# Designing a minibinder against ribonuclease VapC22

The target is ribonuclease VapC22 from the PVC group: MIVADTHVVIWDALEPGKLSTAAKRALTQADRTDGILICEITLWEIAMLMKKKRLAVDADYQTFIDLVLQSRNYILQNLTPAIADASVNIDLGKNKDPADHIIAATAQIKGVSLISADNLIQTSLAVKTIW

The starting design is this minibinder: QEEERIRISKAMAKIMKIVAKAVKELKKAKSSGGGNPDEIRKFRELLLMLIRAYAYLMKEAKKAQ

Folding the sequences together gives this model.
């Protein structure tokens, strides 16, 4: 089981060429076994990216996210009190993005690796990353 | 360029029809309760491939404008 960050979910669906070889393997393996954790905050991030036109898709958000969530063995992970507490205490260095903190804290609490291309997250000792 | 845009648009429409069928089959396979895991995985993989094909054609349609 692994956690995918928001960009990994988007790239897997729309631009698989942006995924590293290790990220592709981890997604395929988790998809075929016990699943890919996706944080509920990722749903909000995708909606915001579409609203800000940073993600251009020829479909409304509800249609798009429904298709994406059906395209892999995704498991939605809610924001629990434990994850919320971990998210404000996790050290991601210069990365101050609250969504990244929640996603990384989810991987930490679940004891699983995080697929992320973010260099600041990769160099952090707080979570194991795959890229 | 006009003929290529029409071909791309027709291909995108065909993909969306197949997507609709794949989603329907996936929902049916999941709701049976004892659904075949290999069948569910097959339709997921098909759906992912169709989403990616649609995304690629969307980019090609913009280039042909």
């Amino acid at each position: 089981m692994i956690v995918a960050d928001t960009h990994v979910v988007i790239w897997d669906a729309l631009e698989p060429g942006k995924l590293s070889t290790a990220a592709k393997r981890a997604l395929t393996q988790a998809d075929r076994t016990d699943g890919i954790l996706i944080c509920e905050i990722t749903l909000w991030e995708i909606a915001m990216l579409m609203k800000k036109k940073r993600l251009a898709v020829d479909a409304d958000y509800q249609t798009f996210i429904d298709l994406v969530l059906q395209s892999r063995n995704y498991i939605l992970q809610n924001l629990t009190p434990a994850i919320a507490d971990a998210s404000v205490n996790i050290d991601l260095g210069k990365n101050k993005d609250p969504a990244d903190h929640i996603i990384a804290a989810t991987a930490q609490i679940k004891g699983v690796s995080l697929i992320s291309a973010d260099n600041l997250i990769q160099t952090s000792l707080a979570v194991k990353t795959i890229w | 360029q006009e003929e290529e845009r029409i071909r791309i648009s027709k291909a995108m429409a065909k993909i969306m029809k197949i997507v609709a069928k794949a989603v329907k089959e996936l929902k049916k396979a999941k709701s049976s309760g004892g659904g075949n895991p290999d069948e569910i995985r097959k339709f997921r993989e098909l759906l992912l491939m169709l989403i990616r094909a649609y995304a690629y054609l969307m980019k090609e349609a913009k280039k042909a404008q």

Every structure and binding outcome here is predicted from a computer model, and none is measured.

## 1. What does an aromatic ring do at position 41?

Swapping M to Q at position 12, K to Q at 27 and R to F at 41 gives higher predicted affinity. The binder's R41, on its second helix, sits near the target's R32, positive against positive. F41 instead rests against the target's D31 and R32. The binder's R44 also gains a hydrogen bond to the target's D31 backbone, while its E45 loses a salt bridge to R32.

Positions 12 and 27 hardly meet the target, so relief of repulsion at 41 is a plausible cause, though it is not isolated. All three swaps carry forward.

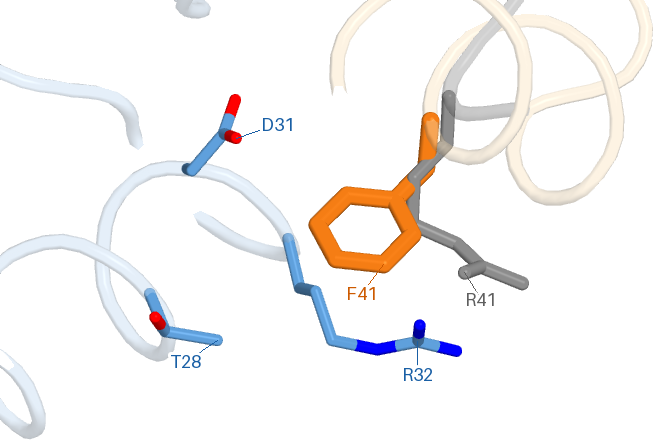
R to F at position 41, with the old side chain in gray, the new one in orange and target residues T28, D31 and R32 in blue. Dashes in these pictures mark polar contacts in a single prediction; some don't hold up in repeat predictions, and the text doesn't count them.

## 2. How do polar side chains fare along the second helix?

With L to H at position 48, I to R at 51, Y to N at 54 and M to L at 58, predicted binding is much weaker than for the best design so far. The model cannot place this variant reliably. The binder's I51 normally lies against the target's A13 and L67, where a charged arginine may be costly to bury, but any of the swaps could contribute. All are dropped.

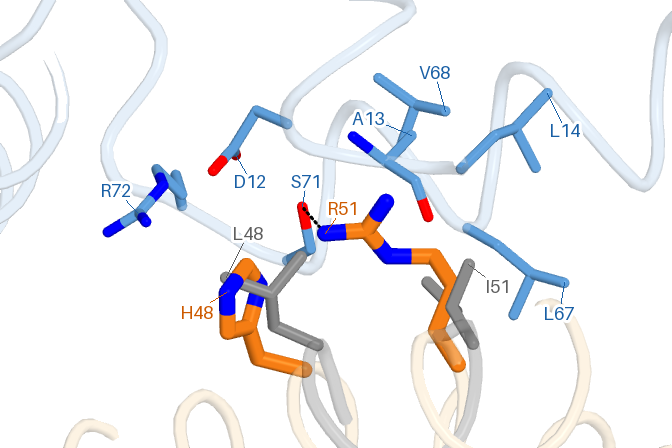
I to R at position 51 and L to H at 48, with target residues including D12, A13, L67 and R72.

## 3. What follows from trading lysines and arginines?

This step swaps L to T at position 48, R to K at 52, Y to F at 54 and K to R at 62, and the predicted effect is strongly negative. No dependable pose emerges, and nothing is kept. In the best design so far, L48 covers the target's D12, S71 and R72, while R52 bonds to both the backbone and side chain of that D12. A short threonine might leave a gap, and lysine keeps arginine's charge without its hydrogen-bonding geometry.

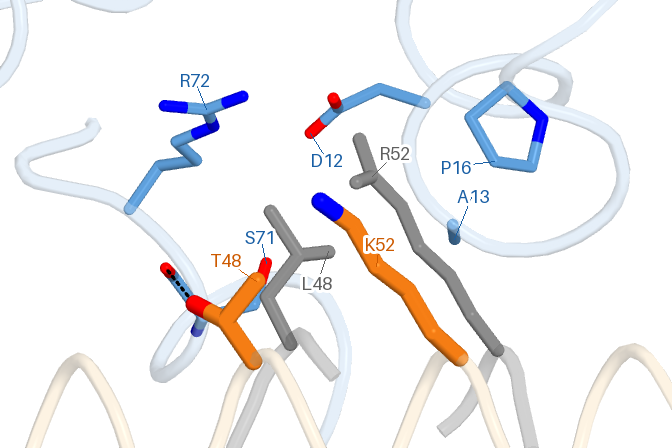
R to K at position 52 and L to T at 48, with target residues D12, A13, P16, S71 and R72.

## 4. How does tryptophan compare with arginine at position 44?

Together, R to W at position 44, A to L at 55 and K to E at 59 are predicted to destabilize the complex greatly. The pose is uncertain, so the old contacts are the only guide. The binder's R44 forms a salt bridge with the target's D31 and lies along its Q70 to N73 stretch, while the binder's K59 pairs with the target's E15. Tryptophan cannot form the first bridge, and glutamate would turn the second into a repulsion. The swaps are discarded.

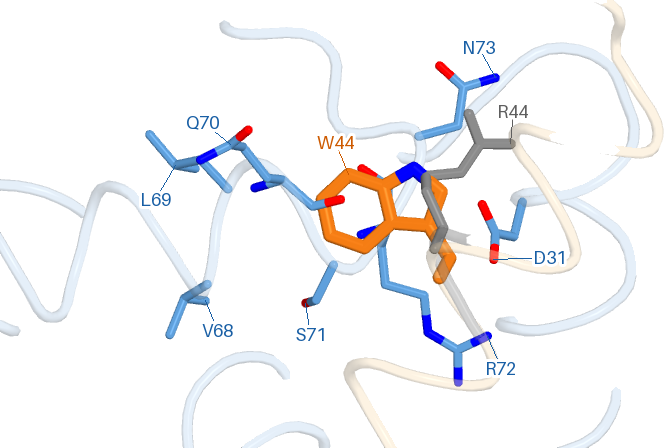
R to W at position 44, laid onto the earlier design's pose, with target residues including D31 and Q70 to N73.

## 5. What happens with a bulkier residue at position 51?

After V to H at position 23, L to Q at 47, I to W at 51 and Y to R at 54, predicted affinity is far lower. The binder's L47 normally leans on the target's Q70 and S71, close to where I51 meets the target's L67. Making one polar and the other much larger could disrupt this packing, although the model offers no trustworthy arrangement to check. The best design so far stands.

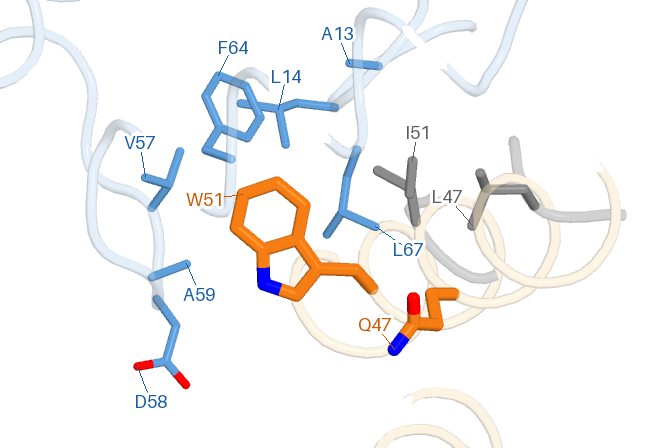
I to W at position 51 and L to Q at 47, with target residues including A13, L14, F64 and L67.

## 6. What about methionine at position 51?

Swapping I to M at position 51 and K to R at 59 leaves predicted affinity about the same. The binder's flexible, nonpolar M51 keeps the target's L67 and trades A13 for V68. Its R59 preserves the salt bridge to the target's E15 and hydrogen-bonds to the L14 backbone, and its Y54 gains a hydrogen bond to the target's D58. The extra bonds bring no clear benefit, and neither swap is adopted.

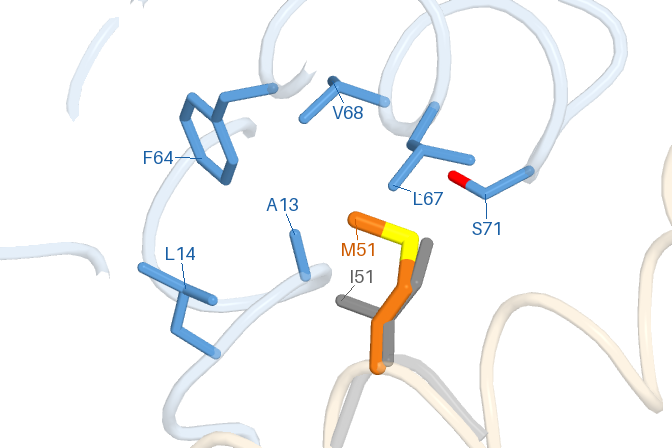
I to M at position 51, with target residues including A13, L67 and V68.

## 7. What if the positive charge moves from position 44 to 51?

The combination of R to Q at position 44, I to K at 51 and Y to F at 54 is expected to reduce affinity sharply. The binder has no convincing pose, and the swaps are set aside. Glutamine cannot supply a salt bridge to the target's D31, and lysine brings a charge to the greasy patch at the target's A13 and L67. Either could be responsible.

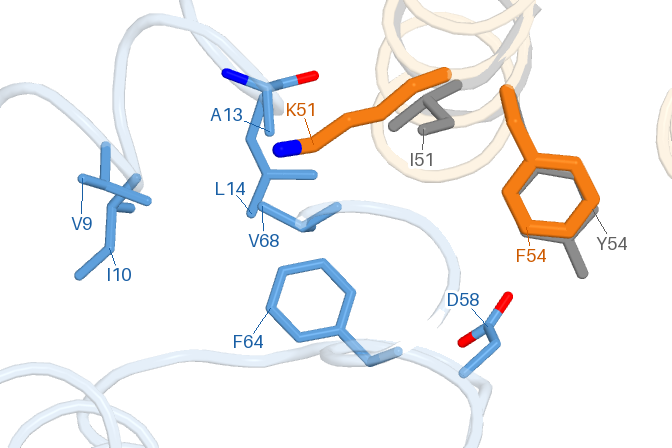
I to K at position 51 and Y to F at 54, laid onto the earlier design's pose, with target residues including A13, L14 and D58.

## 8. Are lysine and arginine interchangeable at position 44?

With R to K at position 44 and K to E at 62, predicted binding is much weaker. Again the placement is unreliable, and neither swap stays. The binder's K62 only grazes the target's A56, which points suspicion at position 44. Charge alone may be insufficient there, since arginine's broad, flat tip can both hydrogen-bond and pack. The charge reversal at 62 cannot be ruled out, however.

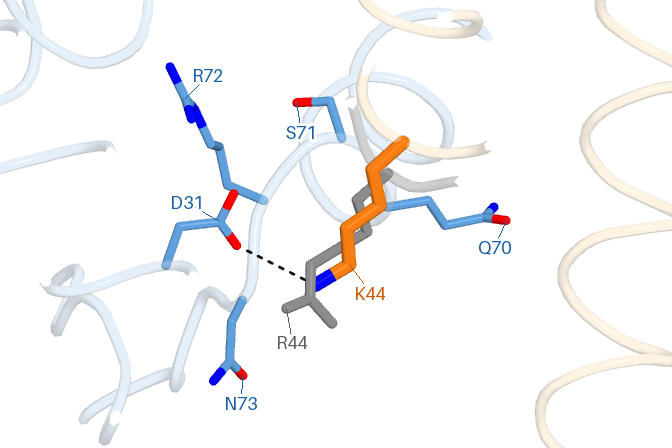
R to K at position 44, with target residues D31 and Q70 to N73.

## 9. What does a negative charge do at position 44?

Here the swaps are V to M at position 19, D to N at 38, R to D at 44 and I to L at 51, and predicted affinity is far lower. The binder's D44 would face the target's equally negative D31, while its N38 gives up the charge that pairs with the target's R32. These are inferences from the old contacts, as the new pose is uncertain. The variant is dropped.

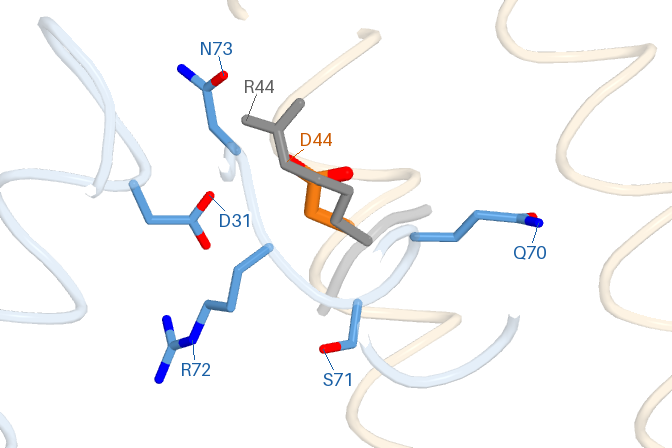
R to D at position 44, with target residues D31 and Q70 to N73.

## 10. What comes of replacing the arginines at 44 and 52 together?

For F to Y at position 41, R to H at 44, I to L at 51 and R to M at 52, the predicted effect is strongly negative. The model settles on no reliable complex, and none of these carries forward. Histidine is shorter than arginine and mostly uncharged, and methionine's side chain is a poor hydrogen bonder, so the links to the target's D31 and D12 may both suffer.

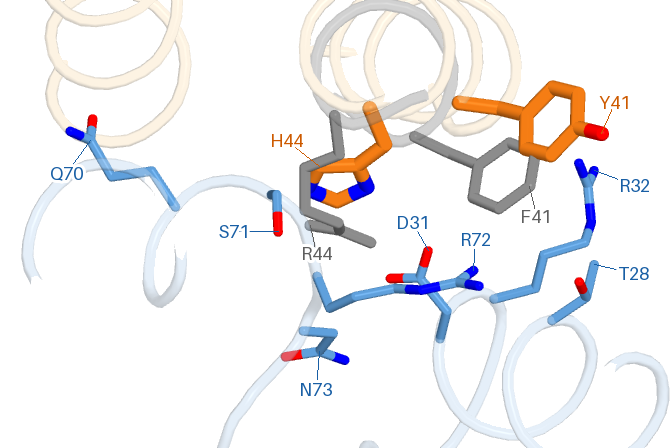
R to H at position 44 and F to Y at 41, laid onto the earlier design's pose, with target residues including D31, R32 and R72.

## 11. How much does the first helix matter?

Swapping K to A at position 10 and V to I at 19 is expected to enhance affinity. The binder's position 10 has no lasting contact with the target before or after. Its I19 touches the target's L67 just as V19 does, perhaps more snugly with the extra carbon, and alanine may favor the helix. The contacts alone do not explain the gain. Both swaps join the best design so far.

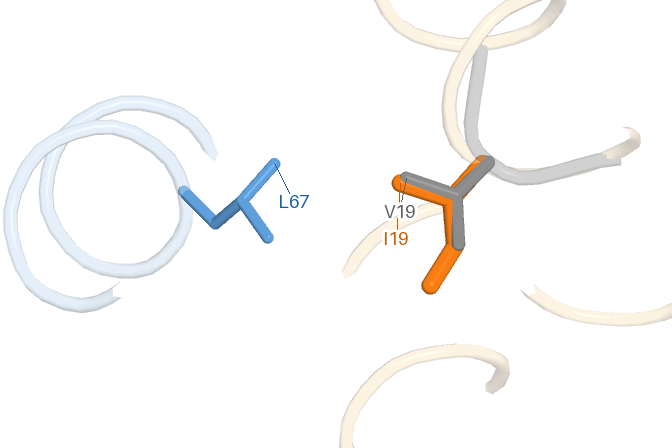
V to I at position 19, with target residue L67.

## 12. How do larger side chains fare at positions 48 and 55?

L to Y at position 48 and A to E at 55 are predicted to destabilize the complex greatly. With no credible pose, the cause is open. The binder's small A55 sits against the target's L14, a nonpolar neighbor for a charged glutamate, and tyrosine may be too large for the space by the target's D12, S71 and R72. Both are discarded.

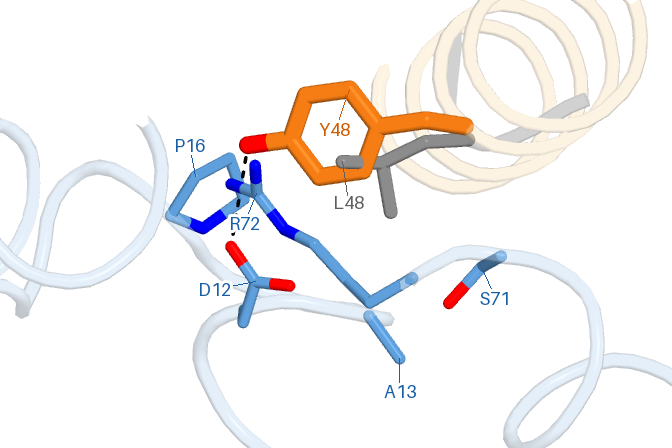
L to Y at position 48, with target residues D12, A13, P16, S71 and R72.

## 13. What do polar residues offer at positions 41 and 48?

With F to Q at position 41 and L to H at 48, predicted binding is essentially unchanged. The binder's Q41 hydrogen-bonds to the target's D31, and its H48 keeps leucine's contacts while adding a hydrogen bond to the target's R72. The binder's E45 regains its bridge to R32, but its R44 loses its bonds to D31, so gains and losses may cancel. Neither swap is kept, though the result suggests H48 alone does not account for step 2.

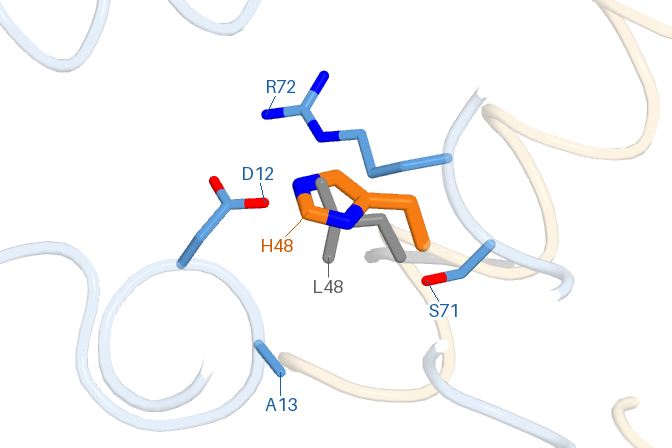
L to H at position 48, with target residues D12, A13, S71 and R72.

## 14. What is the effect of shorter residues at positions 45 and 55?

Predicted affinity after I to M at position 19, E to D at 45 and A to G at 55 is lower. The binder's M19 still meets the target's L67. Its D45 bridges to the target's R32 but also approaches the negative D31, with which the binder's F41 loses its packing and R44 its bonds. G55 only brushes the target's L14, and glycine tends to loosen helices. The swaps are left behind.

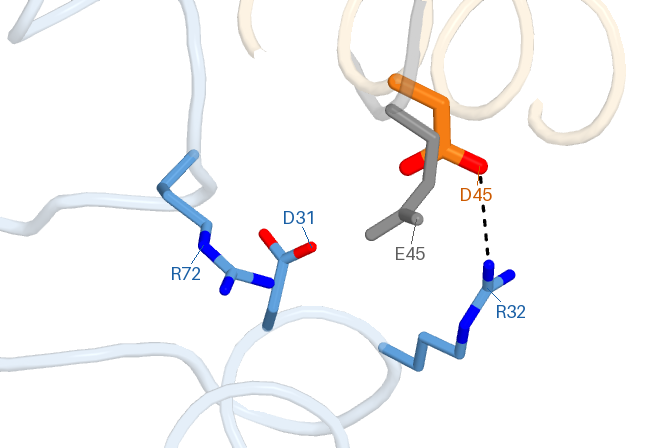
E to D at position 45, with target residues D31, R32 and R72.

## 15. What if arginine sits at position 41 instead of 44?

This step swaps F to R at position 41, R to H at 44 and M to I at 58, and predicted binding is much weaker. The binder's R41 again crowds the target's positive R32. Its H44 hydrogen-bonds to the target's D31, but without arginine's salt bridge or backbone bond, and its R52 loses the bridge to the target's D12. I58 keeps methionine's contacts, so the changes in charge seem the likelier cause. The best design so far is unchanged.

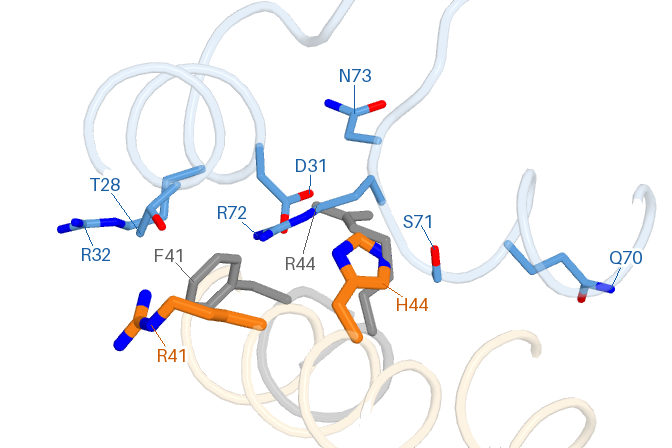
R to H at position 44 and F to R at 41, with target residues including D31, R32 and R72.

## 16. How do glutamine at 52 and a ring at 58 combine?

With Q to M at position 12, I to M at 51, R to Q at 52 and M to F at 58, predicted affinity is higher. The binder's Q52 keeps the hydrogen bond to the target's D12 backbone and the contact with P16. It gives up a salt bridge, but also escapes repulsion from the target's R72.

The binder's F58 spreads across the target's A56 as well as V57 and D58, and its M51 meets L67 and V68. Restored M12 remains peripheral. Since M51 brings no net gain alongside R59 in step 6, positions 52 and 58 are plausible contributors, though neither is isolated. All four swaps carry forward.

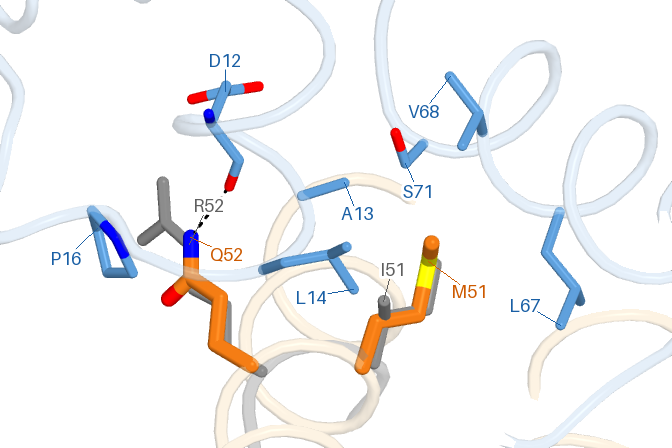
I to M at position 51 and R to Q at 52, with target residues including D12, P16, L67 and V68.

## 17. How does histidine compare with tyrosine at position 54?

Swapping L to N at position 50 and Y to H at 54 makes no clear difference to predicted affinity. The binder's position 50 stays off the interface. Its H54 still rests on the target's D58 but lacks tyrosine's hydrogen bond, and its L26 loses touch with the target's Q70. That hydrogen bond appears dispensable, and neither swap is adopted.

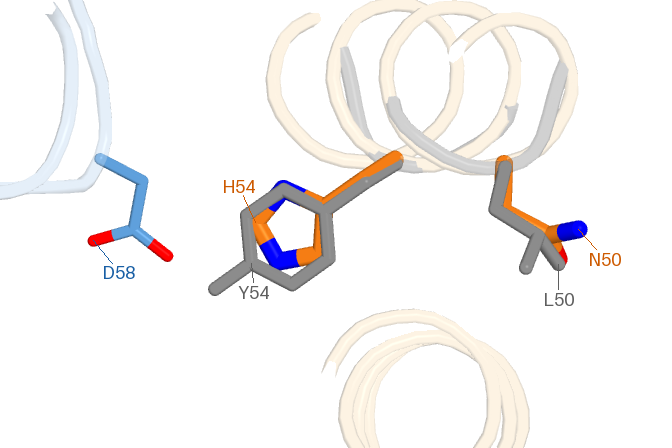
Y to H at position 54 and L to N at 50, with target residue D58.

## What does VapC22 want from a binder?

The best design overall comes from step 16, with a confidently modeled interface and much stronger predicted binding than the start: QEEERIRISAAMAKIMKIIAKAVKELQKAKSSGGGNPDEIFKFRELLLMLMQAYAYLFKEAKKAQ

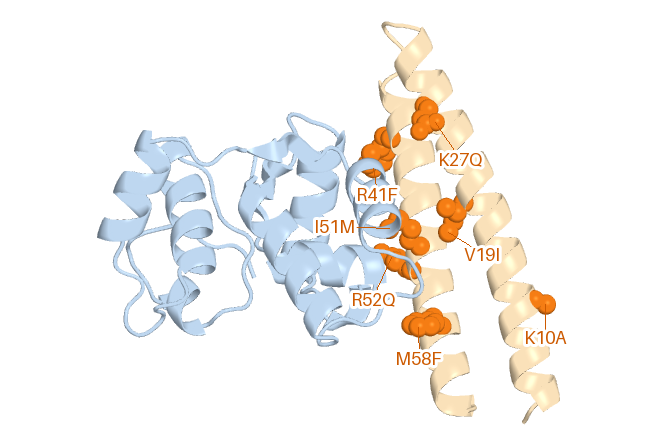
The final complex, with the target in pale blue, the binder in pale orange and side chains that differ from the start as orange spheres.

The binder's second helix carries most of the interface. The predictions favor arginine at position 44, reaching the target's D31 and lying along Q70 to N73. Every variant replacing it has far lower predicted affinity, though each includes other swaps. Nearby, they favor an uncharged F or Q at 41 and retain D38, both facing the target's D31 and R32 patch.

In the middle, the predictions favor nonpolar packing: binder I19 and M51 on the target's L67, L26 and L47 by its Q70, L48 by its S71 and R72, and a small A55 on its L14. Isoleucine also serves at 51, and histidine at 48. Farther along, they favor a hydrogen-bond donor such as Q52 for the target's D12 backbone, rings at 54 and 58 over its A56 to D58 loop, and a positive residue at 59 for its E15.

With the caution that swaps come in groups, the predictions argue against charge or great bulk at 51, replacing the alanine at 55, and placing like charges beside the target's D31, R32 or E15.